Swaps in an antibody Fv against a DUF1904 domain-containing protein

The target is a DUF1904 domain-containing protein from Aeromonas, possibly one domain of it: MPHLRCRAMSQPDVERLSLTLIGELAALLGSDPAHFTLERLESTFVADGWPVHGSPMIEVHWFARSQEQQDAAARLITARVREIVGEGNKIAVLFFALERHAYYSDGAHF

The starting Fv, numbered sequentially along each chain: VH: QVQLVQSGAEVKKPGASVKVSCKAFGYTSDFLANHWVRQAPGQGLEWVGWIGLYFGQTNYAQKFQGRVTMTRDTSISTAYMELSRLRSDDTAVYYCARQLLGPPGSYIWGQGTMVTVSS VL: DIQMTQSPSSVSASVGDRVTIACRASESVRRRLNWYQQRPGKAPQLLIYAASNLASGVPSRFSGSGSGTDFTLTINSLQPEDFATYYCQQSFSYPFTFGGGTKLEIK

Computed backbone of the complex, before any changes:
């Protein structure tokens, strides 16, 4: 259910993140840990015609929760990514709310 | 430094209810969840359920659904488990365990509360 | 519910021995498999999380391995204080079920 897409992070960093973040987010949100996955996306960042260094960007694809839960999730994700990547970069966390009837698993929607 | 202290032993008759408490002492800590695990005499561990400490969400094992209620009072760092319609096979030690922010396996356990159900 | 099966249910061994305890899940739990030690009259204590990671303060003679459905706890060079019951637990999907336990008796 919650699926996290991680940009501008190395494979080892995403693996390390998943060791703590899945359990913590599941506990925070009252969700089943089995429903959480992380995906590392290789990305190239550009500005003004040139490649630039990307900063960590975490997309959360989920079924929407309260603003308070979203804020708490954003703070937790930011903290755990910060522990891995250190200072010097802003960390972006974006939330994408899915419609239940638009999400299909093995051909059936929620 | 952080310690969980559970309420004292209880002796109950079948059909009664019991409410066990679990209070945290020490520095202010970021607890995520409070799990309840029981152990019948001479038997293994059985997960009862948990309550999220930030937002109060609960998850109960199916066999306890409808008989267990978990609550928390964050102002006094206390979590509660109430089990109703007690029967003799509910006799067990009931442990609380709290999940902390940080590395996986960052759990603190209470000392356990013996609940005896007998006629 | 995901069923957790431990084997053996008990084992007797001597100080210095290597002991291996198996845990099998009825369906994949990825690596969300924990090992606990429980001494008589005490609360359980976490030994291993995420299949193979030692909890803080746990001696290096303990190790865990496996993924999916099959997991192993190994105790190298058994010590007198290792007399206890050991439980596996999956933390993948609710309810977070435990194995039936393995009682380790030291000769």
């Amino acid at each position: 259910m919650p699926h996290l897409r991680c940009r501008a992070m190395s494979q080892p960093d995403v693996e390390r993140l998943s060791l703590t973040l899945i359990g913590e987010l599941a506990a925070l949100l009252g969700s089943d840990p089995a429903h959480f996955t992380l995906e590392r996306l290789e990305s190239t960042f550009v500005a003004d015609g040139w490649p630039v260094h990307g900063s960590p960007m975490i997309e959360v694809h989920w079924f929407a929760r309260s603003q308070e839960q979203q804020d708490a999730a954003a703070r937790l994700i930011t903290a755990r990514v910060r522990e891995i990547v250190g200072e010097g970069n802003k960390i972006a966390v974006l939330f994408f709310a899915l419609e239940r009837h638009a999400y299909y698993s093995d051909g059936a929607h929620f | 430094q952080v310690q969980l202290v559970q309420s004292g032993a209880e002796v109950k008759k079948p059909g009664a209810s019991v409410k066990v408490s679990c209070k945290a002492f020490g520095y202010t800590s970021d607890f995520l969840a409070n799990h309840w695990v029981r152990q019948a005499p001479g038997q293994g561990l059985e997960w009862v359920g948990w309550i999220g400490l930030y937002f109060g969400q609960t998850n109960y094992a199916q066999k306890f659904q409808g008989r267990v209620t978990m609550t928390r009072d964050t102002s006094i760092s206390t979590a509660y488990m109430e089990l109703s319609r007690l029967r003799s096979d509910d006799t067990a030690v009931y442990y609380c365990a709290r999940q902390l922010l940080g590395p996986p396996g960052s759990y603190i356990w209470g000392q356990g509360t013996m609940v005896t159900v007998s006629s | 519910d995901i069923q957790m099966t431990q084997s053996p249910s008990s084992v007797s061994a001597s100080v210095g021995d290597r002991v291996t305890i198996a845990c099998r899940a009825s369906e994949s739990v990825r690596r969300r498999l924990n090992w606990y030690q429980q001494r008589p009259g005490k609360a359980p204590q976490l030994l291993i999380y995420a299949a193979s990671n030692l909890a803080s303060g746990v001696p290096s003679r303990f190790s865990g391995s496996g993924s999916g459905t099959d997991f192993t706890l190994t105790i190298n060079s058994l010590q007198p204080e290792d007399f206890a019951t050991y439980y596996c637990q999956q933390s993948f999907s609710y309810p977070f079920t435990f194995g039936g336990g393995t009682k380790l008796e030291i000769k």

All structures and binding changes here are computed predictions, not measurements.

Q: The starting Fv is the first template. Its VL F92 contacts target A34, and VL S93 hydrogen-bonds to target D32. Is predicted binding weaker or stronger with VL F to Y at position 92 and S to D at position 93?

A: Weaker. VL Y92 keeps the old contacts, but VL D93 puts a negative charge beside target D32. Trading a hydrogen bond for repulsion is a likely cause.

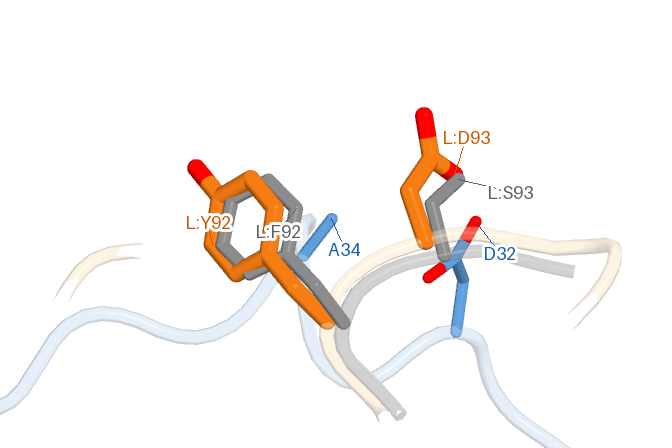
VL F to Y at position 92 and S to D at position 93, old side chains gray and new orange, with target D32 and A34 in blue. In every panel, a dashed line is a polar contact in that particular model; the description keeps to bonds found in a majority of the models.

Q: VH L101 grazes target E24, L76 and R80, and the VH G102 backbone hydrogen-bonds to target E24. How do VH L to A at position 101 and G to D at position 102 affect affinity?

A: No discernible effect is predicted, so the template stays. The backbone bond to target E24 goes, while VH A101 makes one to target R80, perhaps an even trade.

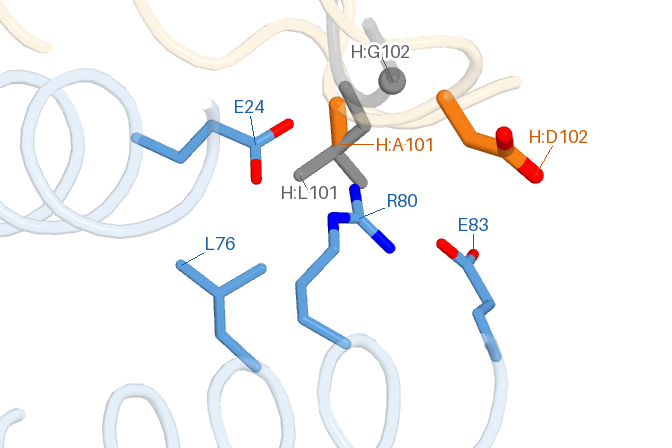
VH L to A at position 101 and G to D at position 102, with target E24, L76, R80 and E83.

Q: VH F55 rests against target L28, E68, Q69 and A72, while VH L101 makes only glancing contact. Assume VH F to I at position 55 and L to R at position 101. Is binding predicted to drop?

A: Yes. VH I55 retains only target Q69, and VH R101 lies near the likewise positive target R80. Lost packing and repulsion may both contribute.

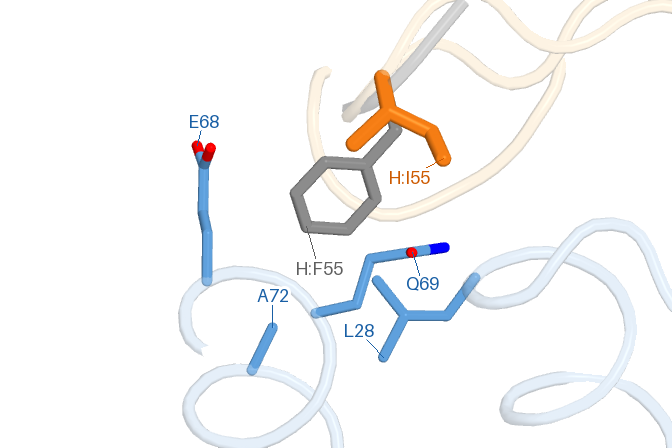
VH F to I at position 55, with target L28, E68, Q69 and A72.

Q: VH L101 sits loosely, while VL Y94 covers target S31 to P33 and hydrogen-bonds to the backbone there. Weaker or stronger: VH L to Y at position 101 with VL Y to L at position 94?

A: Stronger by prediction, and this becomes the template. VH Y101 lies against target E24, L76 and R80, and VL L94 meets target D32 with packing and a backbone hydrogen bond. The ring may fill spare room, though either swap could supply the gain.

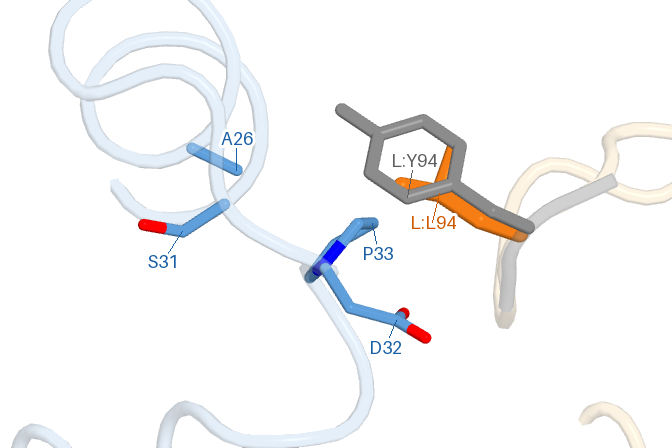
VL Y to L at position 94, with target A26, S31, D32 and P33.

Q: VH L32 touches target E24, A27 and L28, and VL S91 skims target P33. What do VH L to I at position 32 and VL S to V at position 91 do to affinity?

A: Predicted affinity decreases. Both positions keep their partners, but VH Y101 and G102 lose target E24. Branching close to the backbone may nudge their loop, CDR-H3.

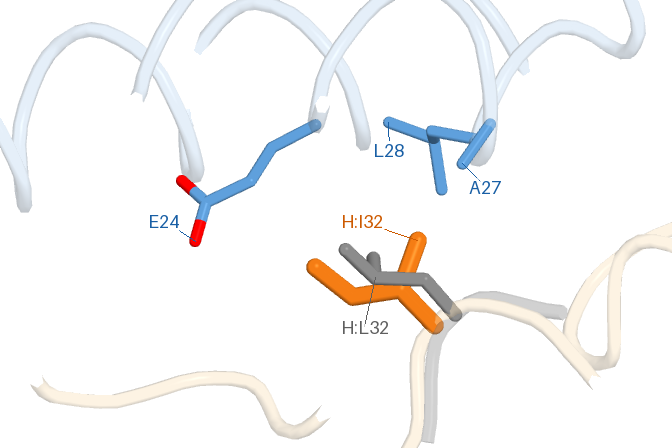
VH L to I at position 32, with target E24, A27 and L28.

Q: VL S91 skims target P33, and VL L94 holds target D32. Would binding drop with VL S to A at position 91 and L to N at position 94?

A: No, it is predicted to stay level, and the template is unchanged. VL N94 loses packing on target D32 but keeps the backbone hydrogen bond, which needs no particular side chain.

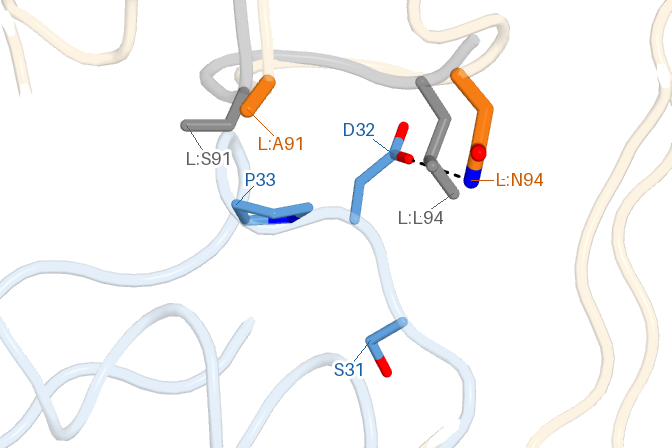
VL L to N at position 94 and S to A at position 91, with target S31, D32 and P33.

Q: VH A33 just reaches target A27, and VH Q57 brushes target L29, G30 and Q69. Weaker or stronger: VH A to T at position 33 with Q to W at position 57?

A: Much weaker in the prediction. VH T33 presses on target A27 and VH W57 on target L29 and G30, but VH W50 loses target A26. The added bulk may crowd the site.

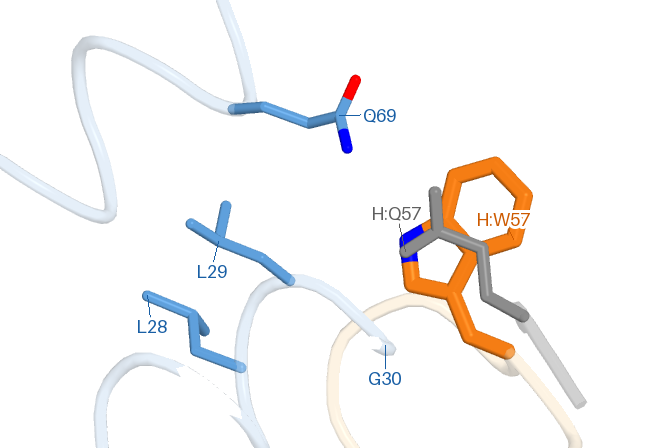
VH Q to W at position 57, with target L28, L29, G30 and Q69.

Q: VH F55 spans target L28, E68, Q69 and A72, and VL S93 now only grazes target D32 and A34. How does affinity respond to VH F to I at position 55 and VL S to Y at position 93?

A: Computed affinity decreases sharply. VL Y93 settles on target A34, but VH I55 again misses target L28 and A72, suggesting that isoleucine lacks the ring's reach.

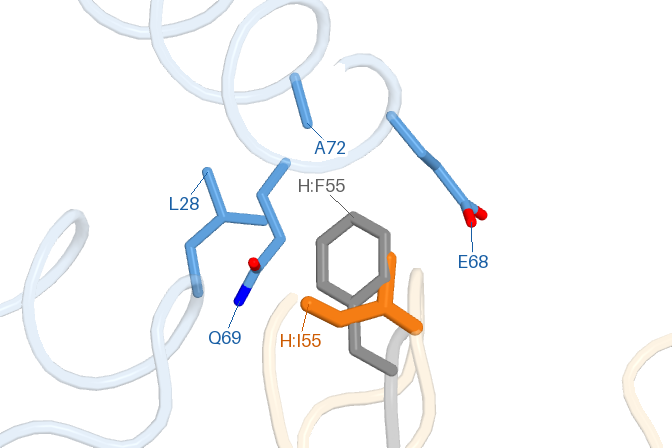
VH F to I at position 55, beside target L28, E68, Q69 and A72.

Q: VH F55 covers that same patch, and VL F96 rests on target P33. Assume VH F to L at position 55 and VL F to A at position 96. Is binding predicted to drop?

A: Yes, steeply. The complex cannot be placed reliably, so there are no new contacts to interpret. Removing both rings plausibly costs too much hydrophobic packing.

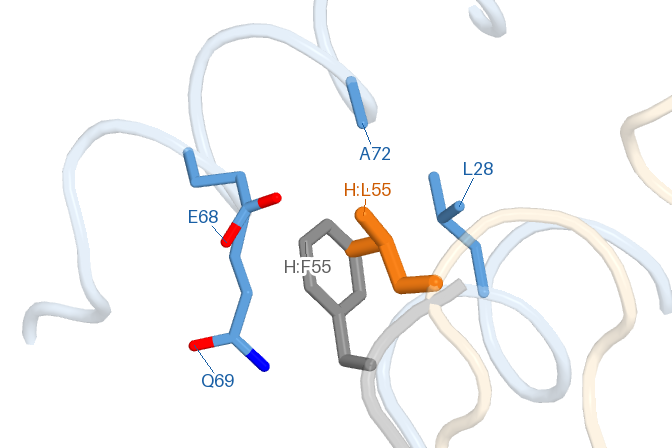
VH F to L at position 55, with target L28, E68, Q69 and A72.

Q: VH Y54 and F55 both lean on target L28. Weaker or stronger: VH Y to W at position 54 with F to Q at position 55?

A: Far weaker, as modelled. VH W54 touches target L28 and A72, both of which VH Q55 gives up while hydrogen-bonding to target E68. That polar bond seems a poor substitute for a buried ring, though the tryptophan may also hurt.

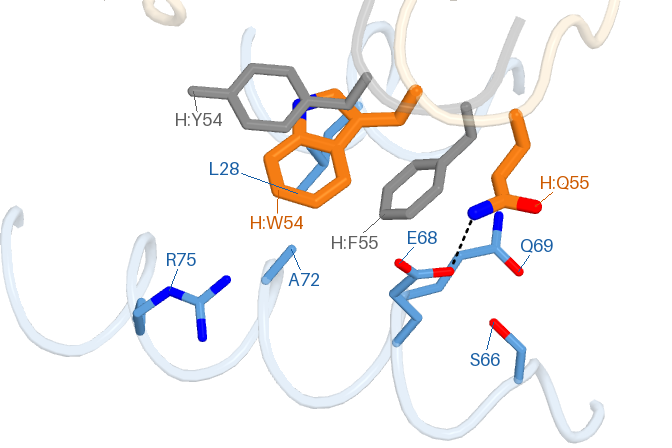
VH F to Q at position 55 and Y to W at position 54, with target L28, E68, Q69, A72 and R75.

Q: VH Q57 brushes target L29, G30 and Q69, and VH P103 hardly reaches target T20. What is the effect of VH Q to L at position 57 and P to G at position 103?

A: Predicted affinity increases, making this the template. VH L57 nestles against target L29 and G30, while VH G103 has no lasting contact. VH F31 gains target L28, R75 and L76 as VH L32 loosens. A modest hydrophobic side chain, a more flexible loop or both may let the Fv seat better.

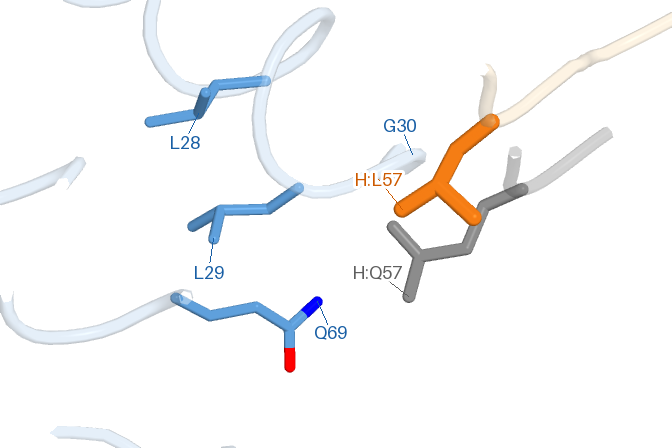
VH Q to L at position 57, with target L28, L29, G30 and Q69.

Q: VH W50 covers target A26 and A27. VH Y54 now touches target L28 and A72 and hydrogen-bonds to target R75. Given VH W to V at position 50 and Y to W at position 54, is binding predicted to drop?

A: Yes, greatly. VH V50 makes no stable contact, VH W54 lacks the hydrogen bond, and VH F31 loses its recent gains. Valine is probably too short to cover the target alanines.

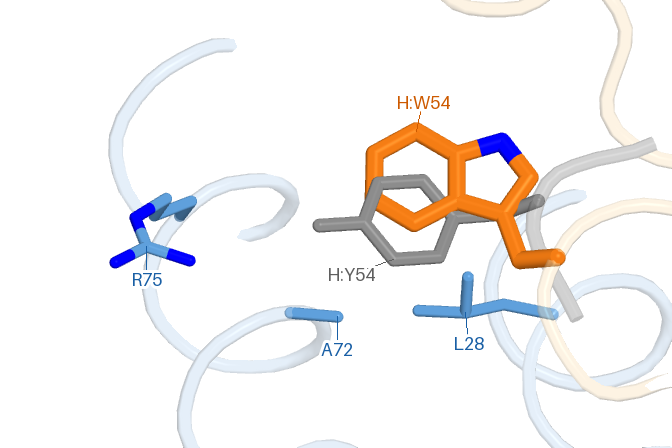
VH Y to W at position 54, with target L28, A72 and R75.

Q: VH N59 skims target G30 and S31, and VL F92 holds target A34 by ring and backbone. Weaker or stronger: VH N to E at position 59 with VL F to Q at position 92?

A: Predicted weaker. VL Q92 keeps the backbone bond but loses the packing, and VH E59 brings a charge with no target partner. Either could account for the loss.

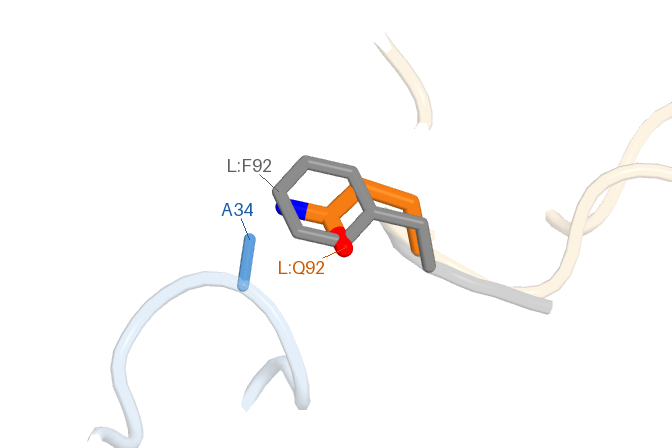
VL F to Q at position 92, with target A34.

Q: VL R32 touches target I22, and VL L94 touches target D32 and P33. How do VL R to Y at position 32 and L to R at position 94 affect affinity?

A: Modelled affinity decreases. VL R94 forms a salt bridge with target D32, VL Y32 shifts to target P33, and VH P104 loses target T20. The charge pair may not repay the lost packing.

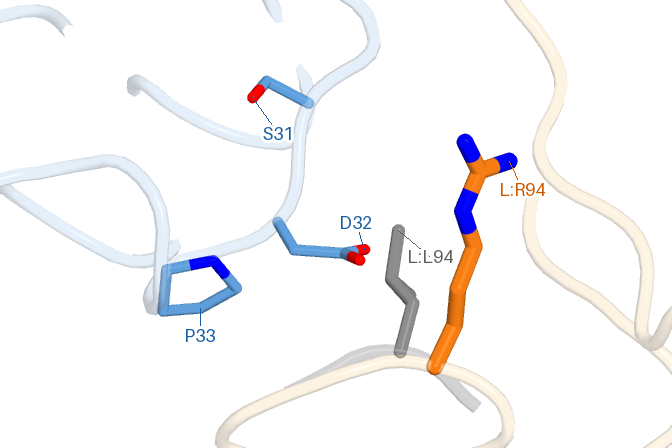
VL L to R at position 94, with target S31, D32 and P33.

Q: VH L32 now grazes target E24, while VH Y101 rests on target R80 and hydrogen-bonds to target E83. Assume VH L to Y at position 32 and Y to Q at position 101. Does binding drop?

A: No, it is predicted to stay level, and the template stands. VH Q101 lets go of the target while VH Y32 lies against target E24, so the changes may cancel.

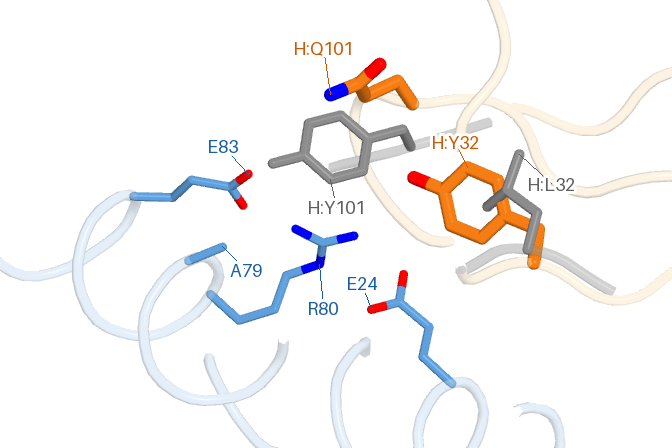
VH Y to Q at position 101 and L to Y at position 32, with target E24, A79, R80 and E83.

Q: VH Y54 engages target L28, A72 and R75, and VL R30 just reaches target F36. Weaker or stronger: VH Y to E at position 54 with VL R to T at position 30?

A: Weaker, as computed. VH E54 makes a salt bridge to target R75 but loses the ring's packing, VH F31 loses contacts too, and VL T30 sits clear. This patch seems to need hydrophobic cover more than a charge partner.

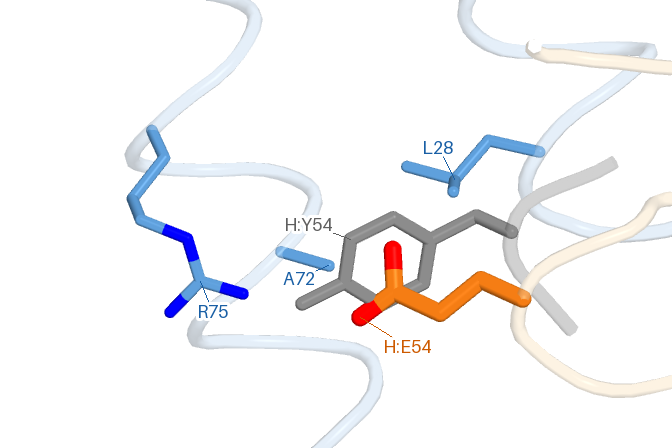
VH Y to E at position 54, with target L28, A72 and R75.

Q: VH F55 still spans target L28, E68, Q69 and A72, and VL S93 hydrogen-bonds to target D32. What follows from VH F to W at position 55 and VL S to N at position 93?

A: Predicted affinity decreases sharply. VH W55 loses only target A72, and VL N93 keeps the hydrogen bond and adds target A34. These contacts do not explain so large a fall.

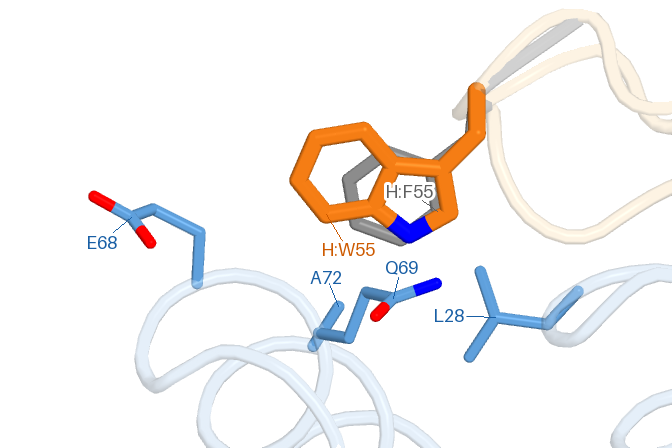
VH F to W at position 55, with target L28, E68, Q69 and A72.

Q: Starting from those same VH F55 and VL S93 contacts, assume VH F to M at position 55 and VL S to R at position 93. Is binding predicted to drop?

A: Yes. VH M55 misses target A72, and VL R93 touches target D32 without a hydrogen bond or salt bridge. These flexible side chains may fit less precisely.

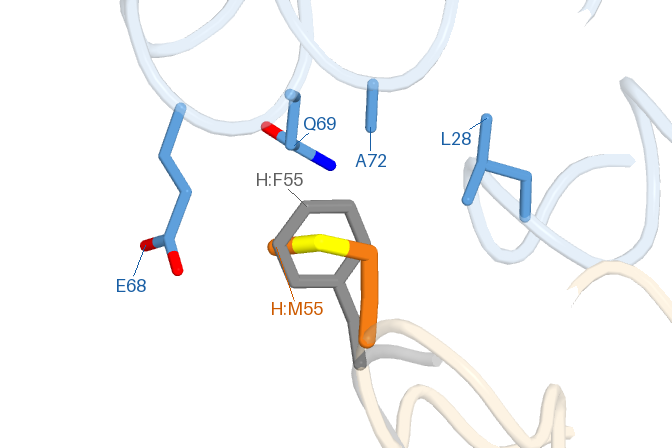
VH F to M at position 55, with target L28, E68, Q69 and A72.

The best design is the template from step 11, predicted to bind more strongly than the start, with a confidently modelled interface. It carries VH Q to L at position 57, L to Y at position 101 and P to G at position 103, plus VL Y to L at position 94.

Its sequence: VH: QVQLVQSGAEVKKPGASVKVSCKAFGYTSDFLANHWVRQAPGQGLEWVGWIGLYFGLTNYAQKFQGRVTMTRDTSISTAYMELSRLRSDDTAVYYCARQLYGGPGSYIWGQGTMVTVSS VL: DIQMTQSPSSVSASVGDRVTIACRASESVRRRLNWYQQRPGKAPQLLIYAASNLASGVPSRFSGSGSGTDFTLTINSLQPEDFATYYCQQSFSLPFTFGGGTKLEIK

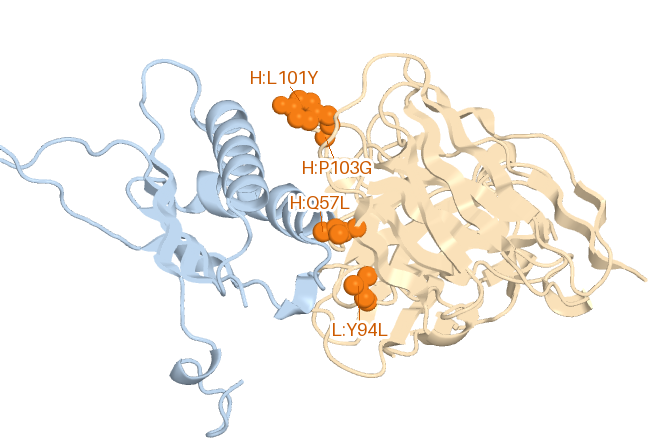
The whole final complex, target pale blue and binder pale orange, with side chains that differ from the start as orange spheres.

Every step pairs two swaps, so preferences at single positions are inferences. The predictions favor aromatic cover around target L28 and A72, from VH F31, Y54 and F55. Every step replacing VH F55 lowers predicted binding, and no reliably placed substitute keeps its packing on target A72. Nearby, the predictions favor VH W50 over target A26 and A27, and a medium hydrophobic residue, VH L57, against target L29 and G30.

Along the target loop from D32 to A34, they favor rings at VL F92 and F96, the small polar VL S93, and a backbone hydrogen bond from VL position 94, where leucine or asparagine serves. VH position 101 appears fairly tolerant.

They disfavor like charges beside target D32 or R80, added bulk at VH positions 33 and 57 together, and giving up packing for a salt bridge.